User: The target is the T9SS type A sorting domain-containing protein from Empedobacter.

Target sequence: GNSTQESKGNKGQSDFYLVKLGDKSVAAKRDDIEVYPNPTPDIVNVLINKEFEKATIEVYNLTGQHLQTKEVNYRSTPVSLGKYPAGVYILKIKTNNQTESIKIIKK

Starting binder: PLSDNDREALEIVLRVLRKKRAAGETNVKFTYEILKLIVGDVPESARGNIDALIAFAERKLAQ

In silico complex, binder last:
């Protein structure tokens, strides 16, 4: 009944579960943007782990040619590279007032 | 040391640079920026110098 009390004082909450939560949160902190798979045969998913109001993803090839722009509607955005030759591509993820550049290998 | 992904990307960029050199191309400004993204410490003196960029990429891959 008094679950807010000390009847089960969470002596184990400082164990692996809390550490795993803390580790997961801390592990995502330096780069709040994950892309996968990389290399990709076609589609790369862009996961934005930070809060944003407006974000876009721009794709460029090695010569600097802009290939596409995709608006971000969710935390995870699939980007198709299937129509492009195998090679290295640059994703520019623009969030808030910041731009992150990530290279992707397309197979 | 480079990650496997960075190493693979660098190998691809090196092949592109070698093709550009063989074709007599001289404009490598964007490729220089890509190298900086992959390895971070590309010398500014190599900017615009395709032979220097190729040599740099080869040295990094040898590490």
């Amino acid at each position: 009944g008094n679950s807010t009390q000390e009847s089960k004082g969470n002596k184990g909450q400082s164990d692996f579960y809390l550490v795993k939560l803390g580790d997961k949160s801390v592990a995502a902190k330096r780069d709040d943007i994950e892309v996968y798979p990389n290399p990709t045969p076609d589609i790369v998913n862009v996961l934005i782990n930070k809060e944003f109001e407006k974000a876009t993803i721009e794709v460029y090839n090695l010569t600097g040619q802009h290939l596409q722009t995709k608006e971000v509607n969710y935390r995870s955005t699939p980007v198709s590279l299937g129509k492009y030759p195998a090679g290295v591509y640059i994703l520019k993820i623009k969030t808030n007032n910041q731009t992150e550049s990530i290279k992707i290998i397309k197979k | 040391p480079l990650s496997d992904n960075d190493r693979e990307a660098l190998e691809i960029v090196l092949r592109v640079l070698r093709k550009k050199r063989a074709a007599g191309e001289t404009n490598v400004k964007f490729t220089y920026e890509i190298l900086k993204l992959i390895v971070g410490d590309v010398p500014e003196s190599a900017r615009g110098n395709i032979d220097a960029l190729i040599a740099f990429a080869e040295r990094k891959l040898a590490q």

All structures and outcomes here are computed by a prediction model, with no laboratory measurement behind them.

What does Glu8His/Ile38Tyr do to the binder?

Expert: Predicted binding is much weaker. In the parent sequence, Glu8 touches target Ile105 and forms a salt bridge with Lys107, while binder Ile38 rests against target Lys103. The mutant cannot be placed reliably, and neither mutation can be singled out.

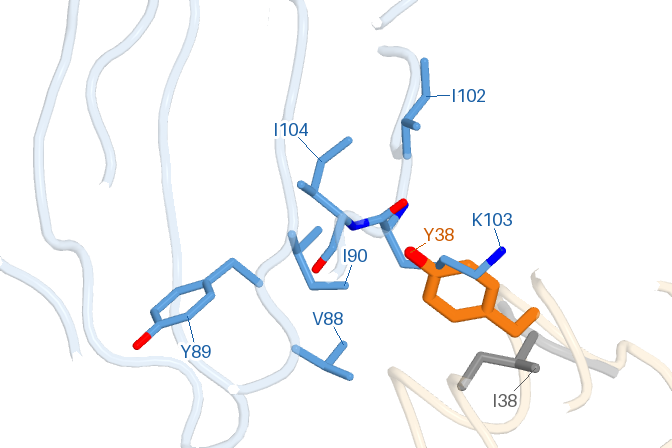
Ile38Tyr overlaid on the parent pose, with the old side chain gray, the new one orange, and target residues including Ile90 and Lys103 blue. Only one of the repeated predictions is pictured each time, with dashes for its possible hydrogen bonds; only those that persist from model to model count as bonds in the text.

User: What about Val13Met?

Expert: The modelled interaction gets much weaker. Val13, on the binder's first helix, contacts target Leu62. Methionine is also hydrophobic but longer, so it may fit poorly, though there is no dependable structure to check.

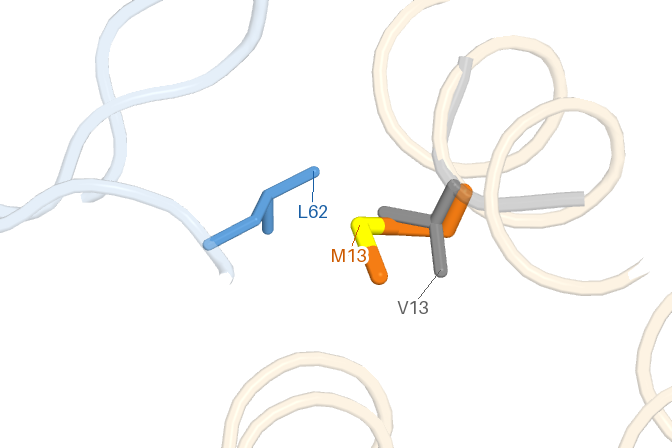
Val13Met overlaid on the parent pose beside target Leu62.

User: And Val13Gly/Phe30Tyr?

Expert: This design is expected to reduce affinity sharply, and its binding position is uncertain. Glycine removes a side chain touching target Leu62 and tends to destabilize helices. Tyrosine adds a hydroxyl to the second-helix ring that lies against target Leu62, Thr63 and Gly64. Either could be responsible.

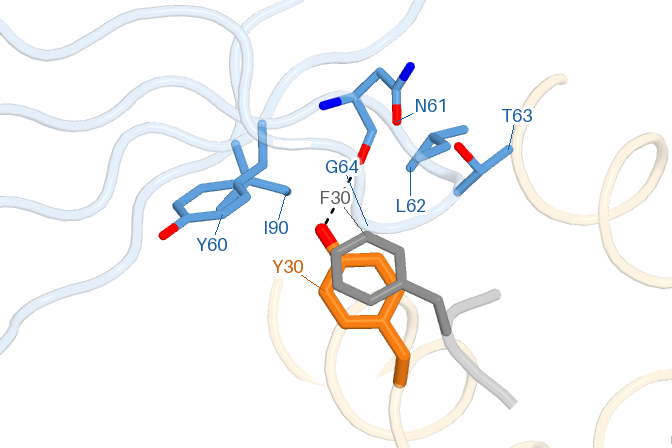
Phe30Tyr beside target Tyr60, Leu62, Thr63 and Gly64.

User: How does Phe30Leu/Ile38Met fare?

Expert: Predicted binding is far weaker, with no reliable complex. The binder loses its aromatic ring against the target's Leu62 loop and its branched side chain against target Lys103, but this design cannot separate those effects.

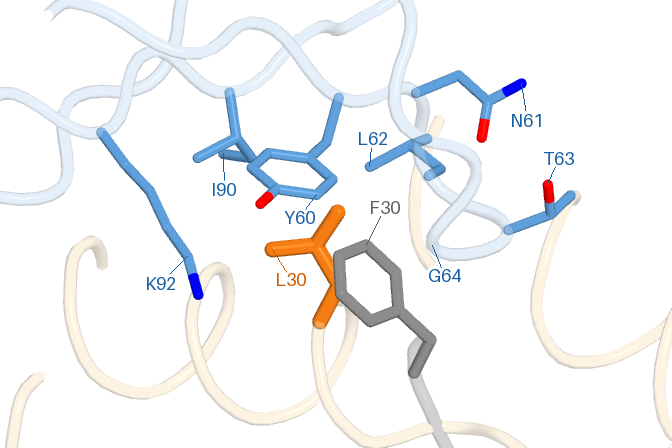
Phe30Leu near target Leu62, Thr63, Gly64 and Ile90.

User: What happens with Ala9Met?

Expert: The modelled interaction weakens greatly. Binder Ala9 tucks its methyl group against target Lys103 and Ile105. Methionine probably needs more room than is available, although the mutant's placement is too uncertain to show a clash.

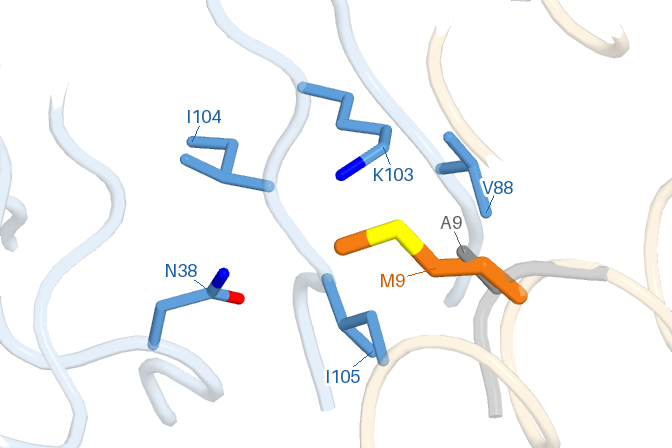
Ala9Met with target Val88, Lys103 and Ile105.

User: And Ile34Val?

Expert: This mutation is expected to enhance affinity, and it enters the parent sequence. Both side chains reach from the second helix to target Leu62 and Ile90, so the contact partners do not explain the gain. Valine, one carbon smaller, may let the helix settle more comfortably on this hydrophobic patch.

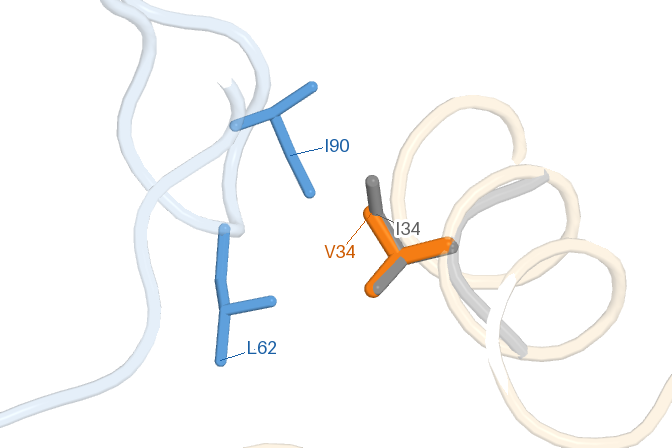
Ile34Val beside target Leu62 and Ile90, with the old binder overlaid on the new pose.

User: What does Ser3Ala/Glu8Leu do?

Expert: Predicted binding is about the same, so neither mutation is kept. Binder position 3 makes no lasting contact either way, and Leu8 gives up glutamate's contacts with target Ile105 and Lys107. The binder shifts: its Asn5 loses hydrogen bonds to target Asn38 and Lys103, while its Asn5, Ala9 and Ile12 gain contacts with target Ile105, Val88 and Leu62, respectively. The new packing may offset the lost polar interactions.

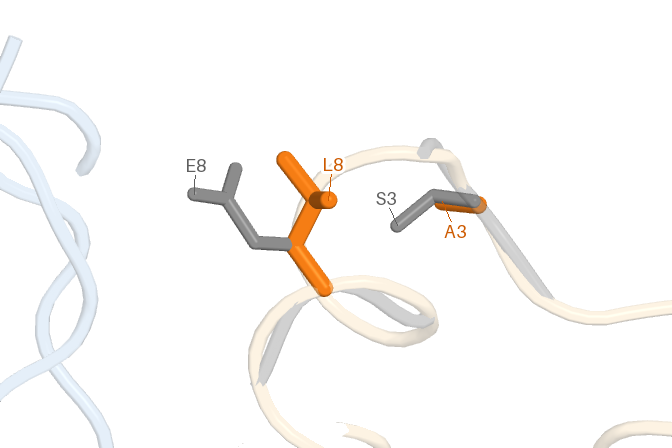
Ser3Ala/Glu8Leu with the old binder overlaid on the new pose and no target residue near enough to draw.

User: How about Ser3Gly/Phe30Ile?

Expert: The modelled interaction gets weaker. In the current parent sequence, Phe30 spans target Tyr60, Leu62, Thr63, Gly64 and Ile90, whereas isoleucine reaches only Leu62 and Gly64. Binder Asn5 loses its hydrogen bonds but meets target Pro39, and binder Leu37 picks up target Ile90. Position 3 still has no stable contact, making the missing ring the likelier cause, though glycine could contribute.

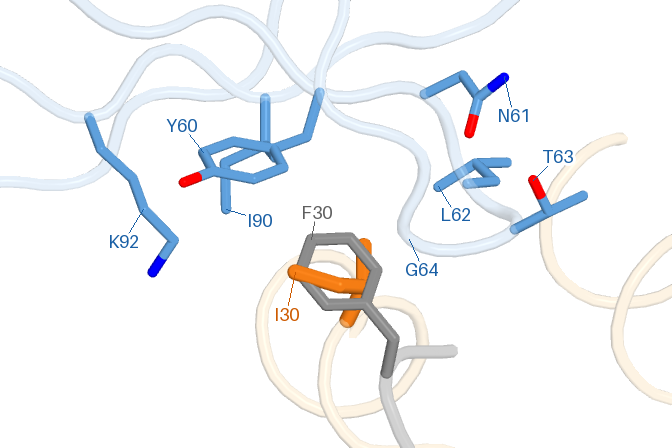
Phe30Ile among target Tyr60, Leu62, Thr63, Gly64 and Ile90.

User: And Pro1Ala?

Expert: Expected affinity is essentially unchanged, and proline stays. Neither residue at this tip of the binder engages the target consistently.

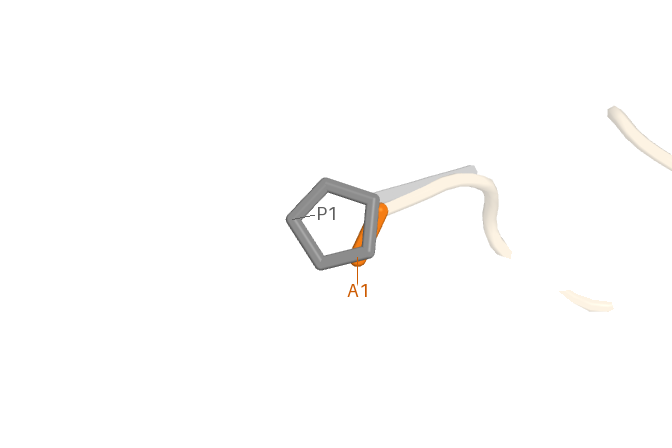
Pro1Ala, with no target residue close enough to show.

User: What does Phe30Leu do alone?

Expert: Predicted binding becomes much weaker, and no convincing bound arrangement emerges. Leucine is still hydrophobic, which suggests that the broad, flat shape of phenylalanine is what suits the surface around target Tyr60 and Gly64.

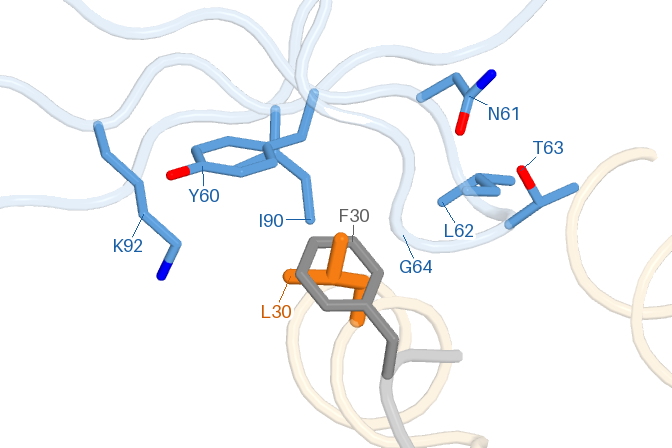
Phe30Leu beside target Tyr60, Leu62, Gly64 and Ile90.

User: What about Lys20Arg?

Expert: The modelled interaction gets stronger, so Arg20 joins Val34 in the parent sequence. Lysine on the first helix only grazes target Thr63, while arginine rests against it. Its longer reach and flat guanidinium group probably provide more contact surface.

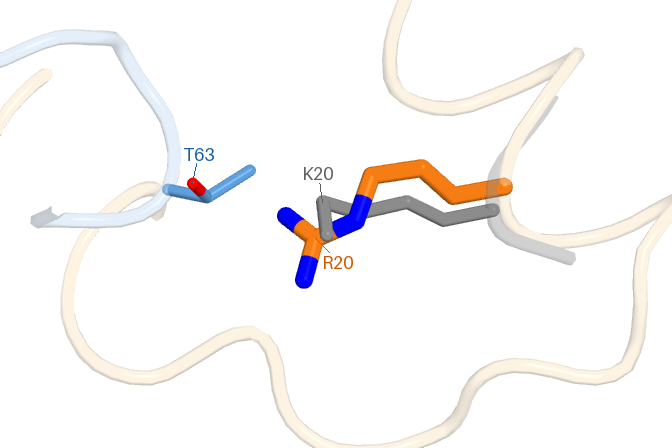
Lys20Arg next to target Thr63.

User: How does Val13Met fare in this parent sequence?

Expert: It is expected to reduce affinity. Methionine keeps valine's contact with target Leu62, but binder Thr31 loses its hydrogen bond to that leucine's backbone. The longer side chain may disturb how the helices meet the loop, consistent with its earlier result.

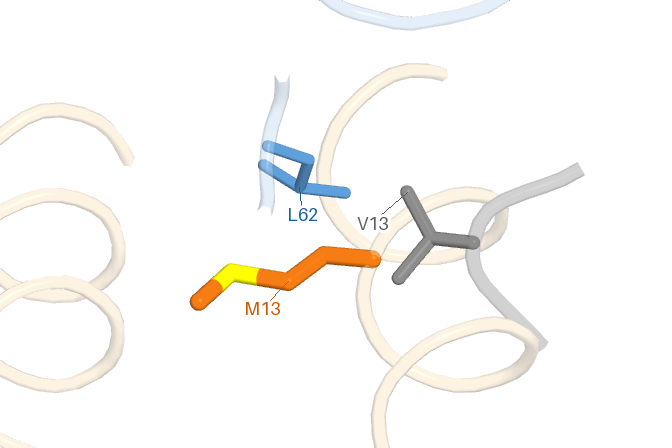
Val13Met next to target Leu62.

User: And Thr31Ile/Leu37Val?

Expert: Predicted binding is stronger, and both second-helix mutations are carried forward. Ile31 trades threonine's hydrogen bond to the target Leu62 backbone for packing against that residue. Binder Leu37 touches target Ile90 and Ser101, whereas Val37 lies along Ser101, Ile102 and Lys103. More hydrophobic cover for Leu62 or a closer fit to the strand could help, but neither mutation is tested alone.

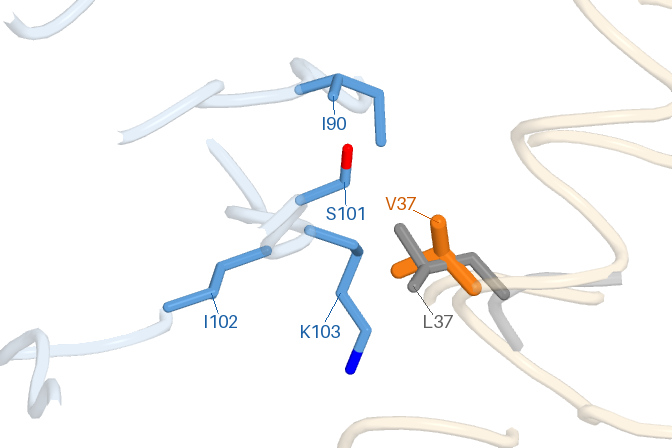
Leu37Val with target Ile90, Ser101, Ile102 and Lys103.

User: What happens with Asn5Tyr/Val34Ile?

Expert: The modelled interaction gets far weaker. Asn5, on the first helix, hydrogen bonds to target Asn38, including its backbone, and to Lys103. Tyrosine bonds to Asn38 and the Lys103 backbone and packs against both residues, Pro39 and Ile105, but loses the Asn38 backbone bond. Binder Ile34 still meets target Leu62 and Ile90, while undoing an earlier gain. The contacts alone do not explain so large a drop.

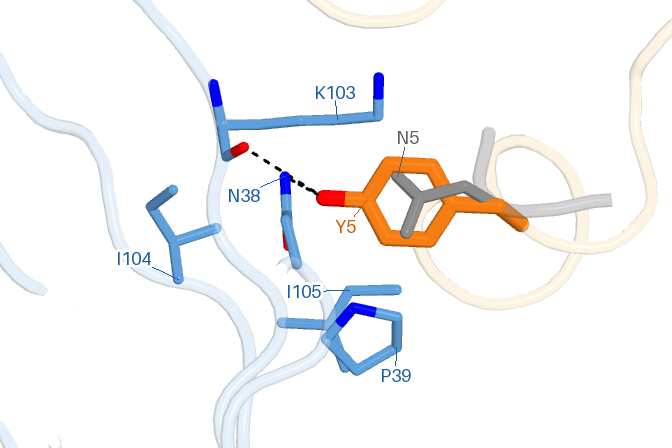
Asn5Tyr among target Asn38, Pro39, Lys103 and Ile105.

User: And Asn5Tyr by itself?

Expert: Predicted binding is much weaker, even with Val34 retained. Tyrosine leans on target Asn38 and Pro39 without asparagine's hydrogen bonds. Since Ser3Ala/Glu8Leu loses those bonds at little cost, the ring's bulk is probably part of the problem in both tyrosine designs at this position.

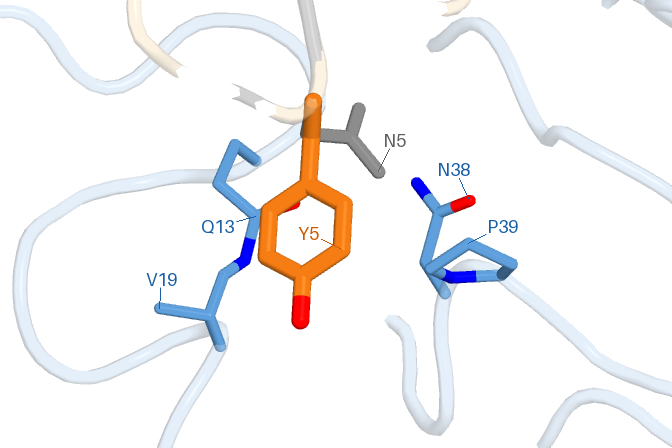
Asn5Tyr near target Asn38 and Pro39, with the old binder overlaid on the new pose.

User: How does Ala9Met fare in this parent sequence?

Expert: It is expected to reduce affinity greatly. The parent's alanine sits against target Lys103 and Ile105, and the mutant again has no trustworthy placement. The same result in both backgrounds supports the idea that space here is tight.

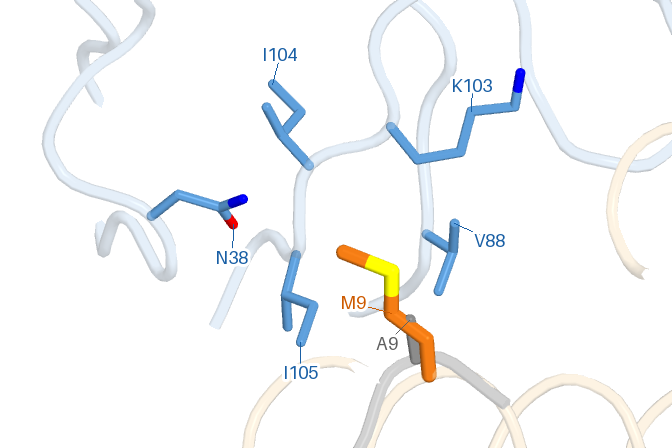
Ala9Met near target Asn38, Lys103 and Ile105.

User: Which design is best overall?

Expert: The design carrying Lys20Arg/Thr31Ile/Val34 together with Val37, in full Lys20Arg/Thr31Ile/Ile34Val/Leu37Val, comes out best. Its predicted binding is far stronger than the starting binder's, and its interface is modelled with confidence.

Final sequence: PLSDNDREALEIVLRVLRKRRAAGETNVKFIYEVLKVIVGDVPESARGNIDALIAFAERKLAQ

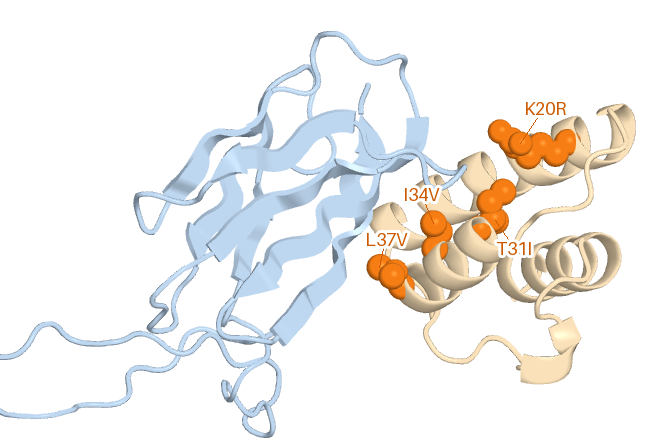
The whole final complex, with the target pale blue, the binder pale orange and the mutated side chains as orange spheres.

User: What does this target want from a binder?

Expert: The predictions favor closely fitted hydrophobic packing around target Leu62, Val88 and Ile90, supplied by binder Ile12, Val13, Val16, Phe30, Ile31 and Val34. They prefer phenylalanine at binder position 30, compact valines at 13 and 34, and arginine at 20 to reach target Thr63. Ile31 and Val37 are favored as a pair.

Along the target strand from Ser101 to Ile105, the favored binder places a small Ala9 and branched Val37 and Ile38. Polar contacts border this patch: binder Asn5 hydrogen bonds to target Asn38 and Lys103, while binder Asp6 and Glu8 form salt bridges with target Lys103 and Lys107, respectively, although Glu8 appears replaceable.

The predictions argue against methionine at binder positions 9 and 13, tyrosine at 5, and replacing the ring at 30 with leucine or, less certainly, isoleucine.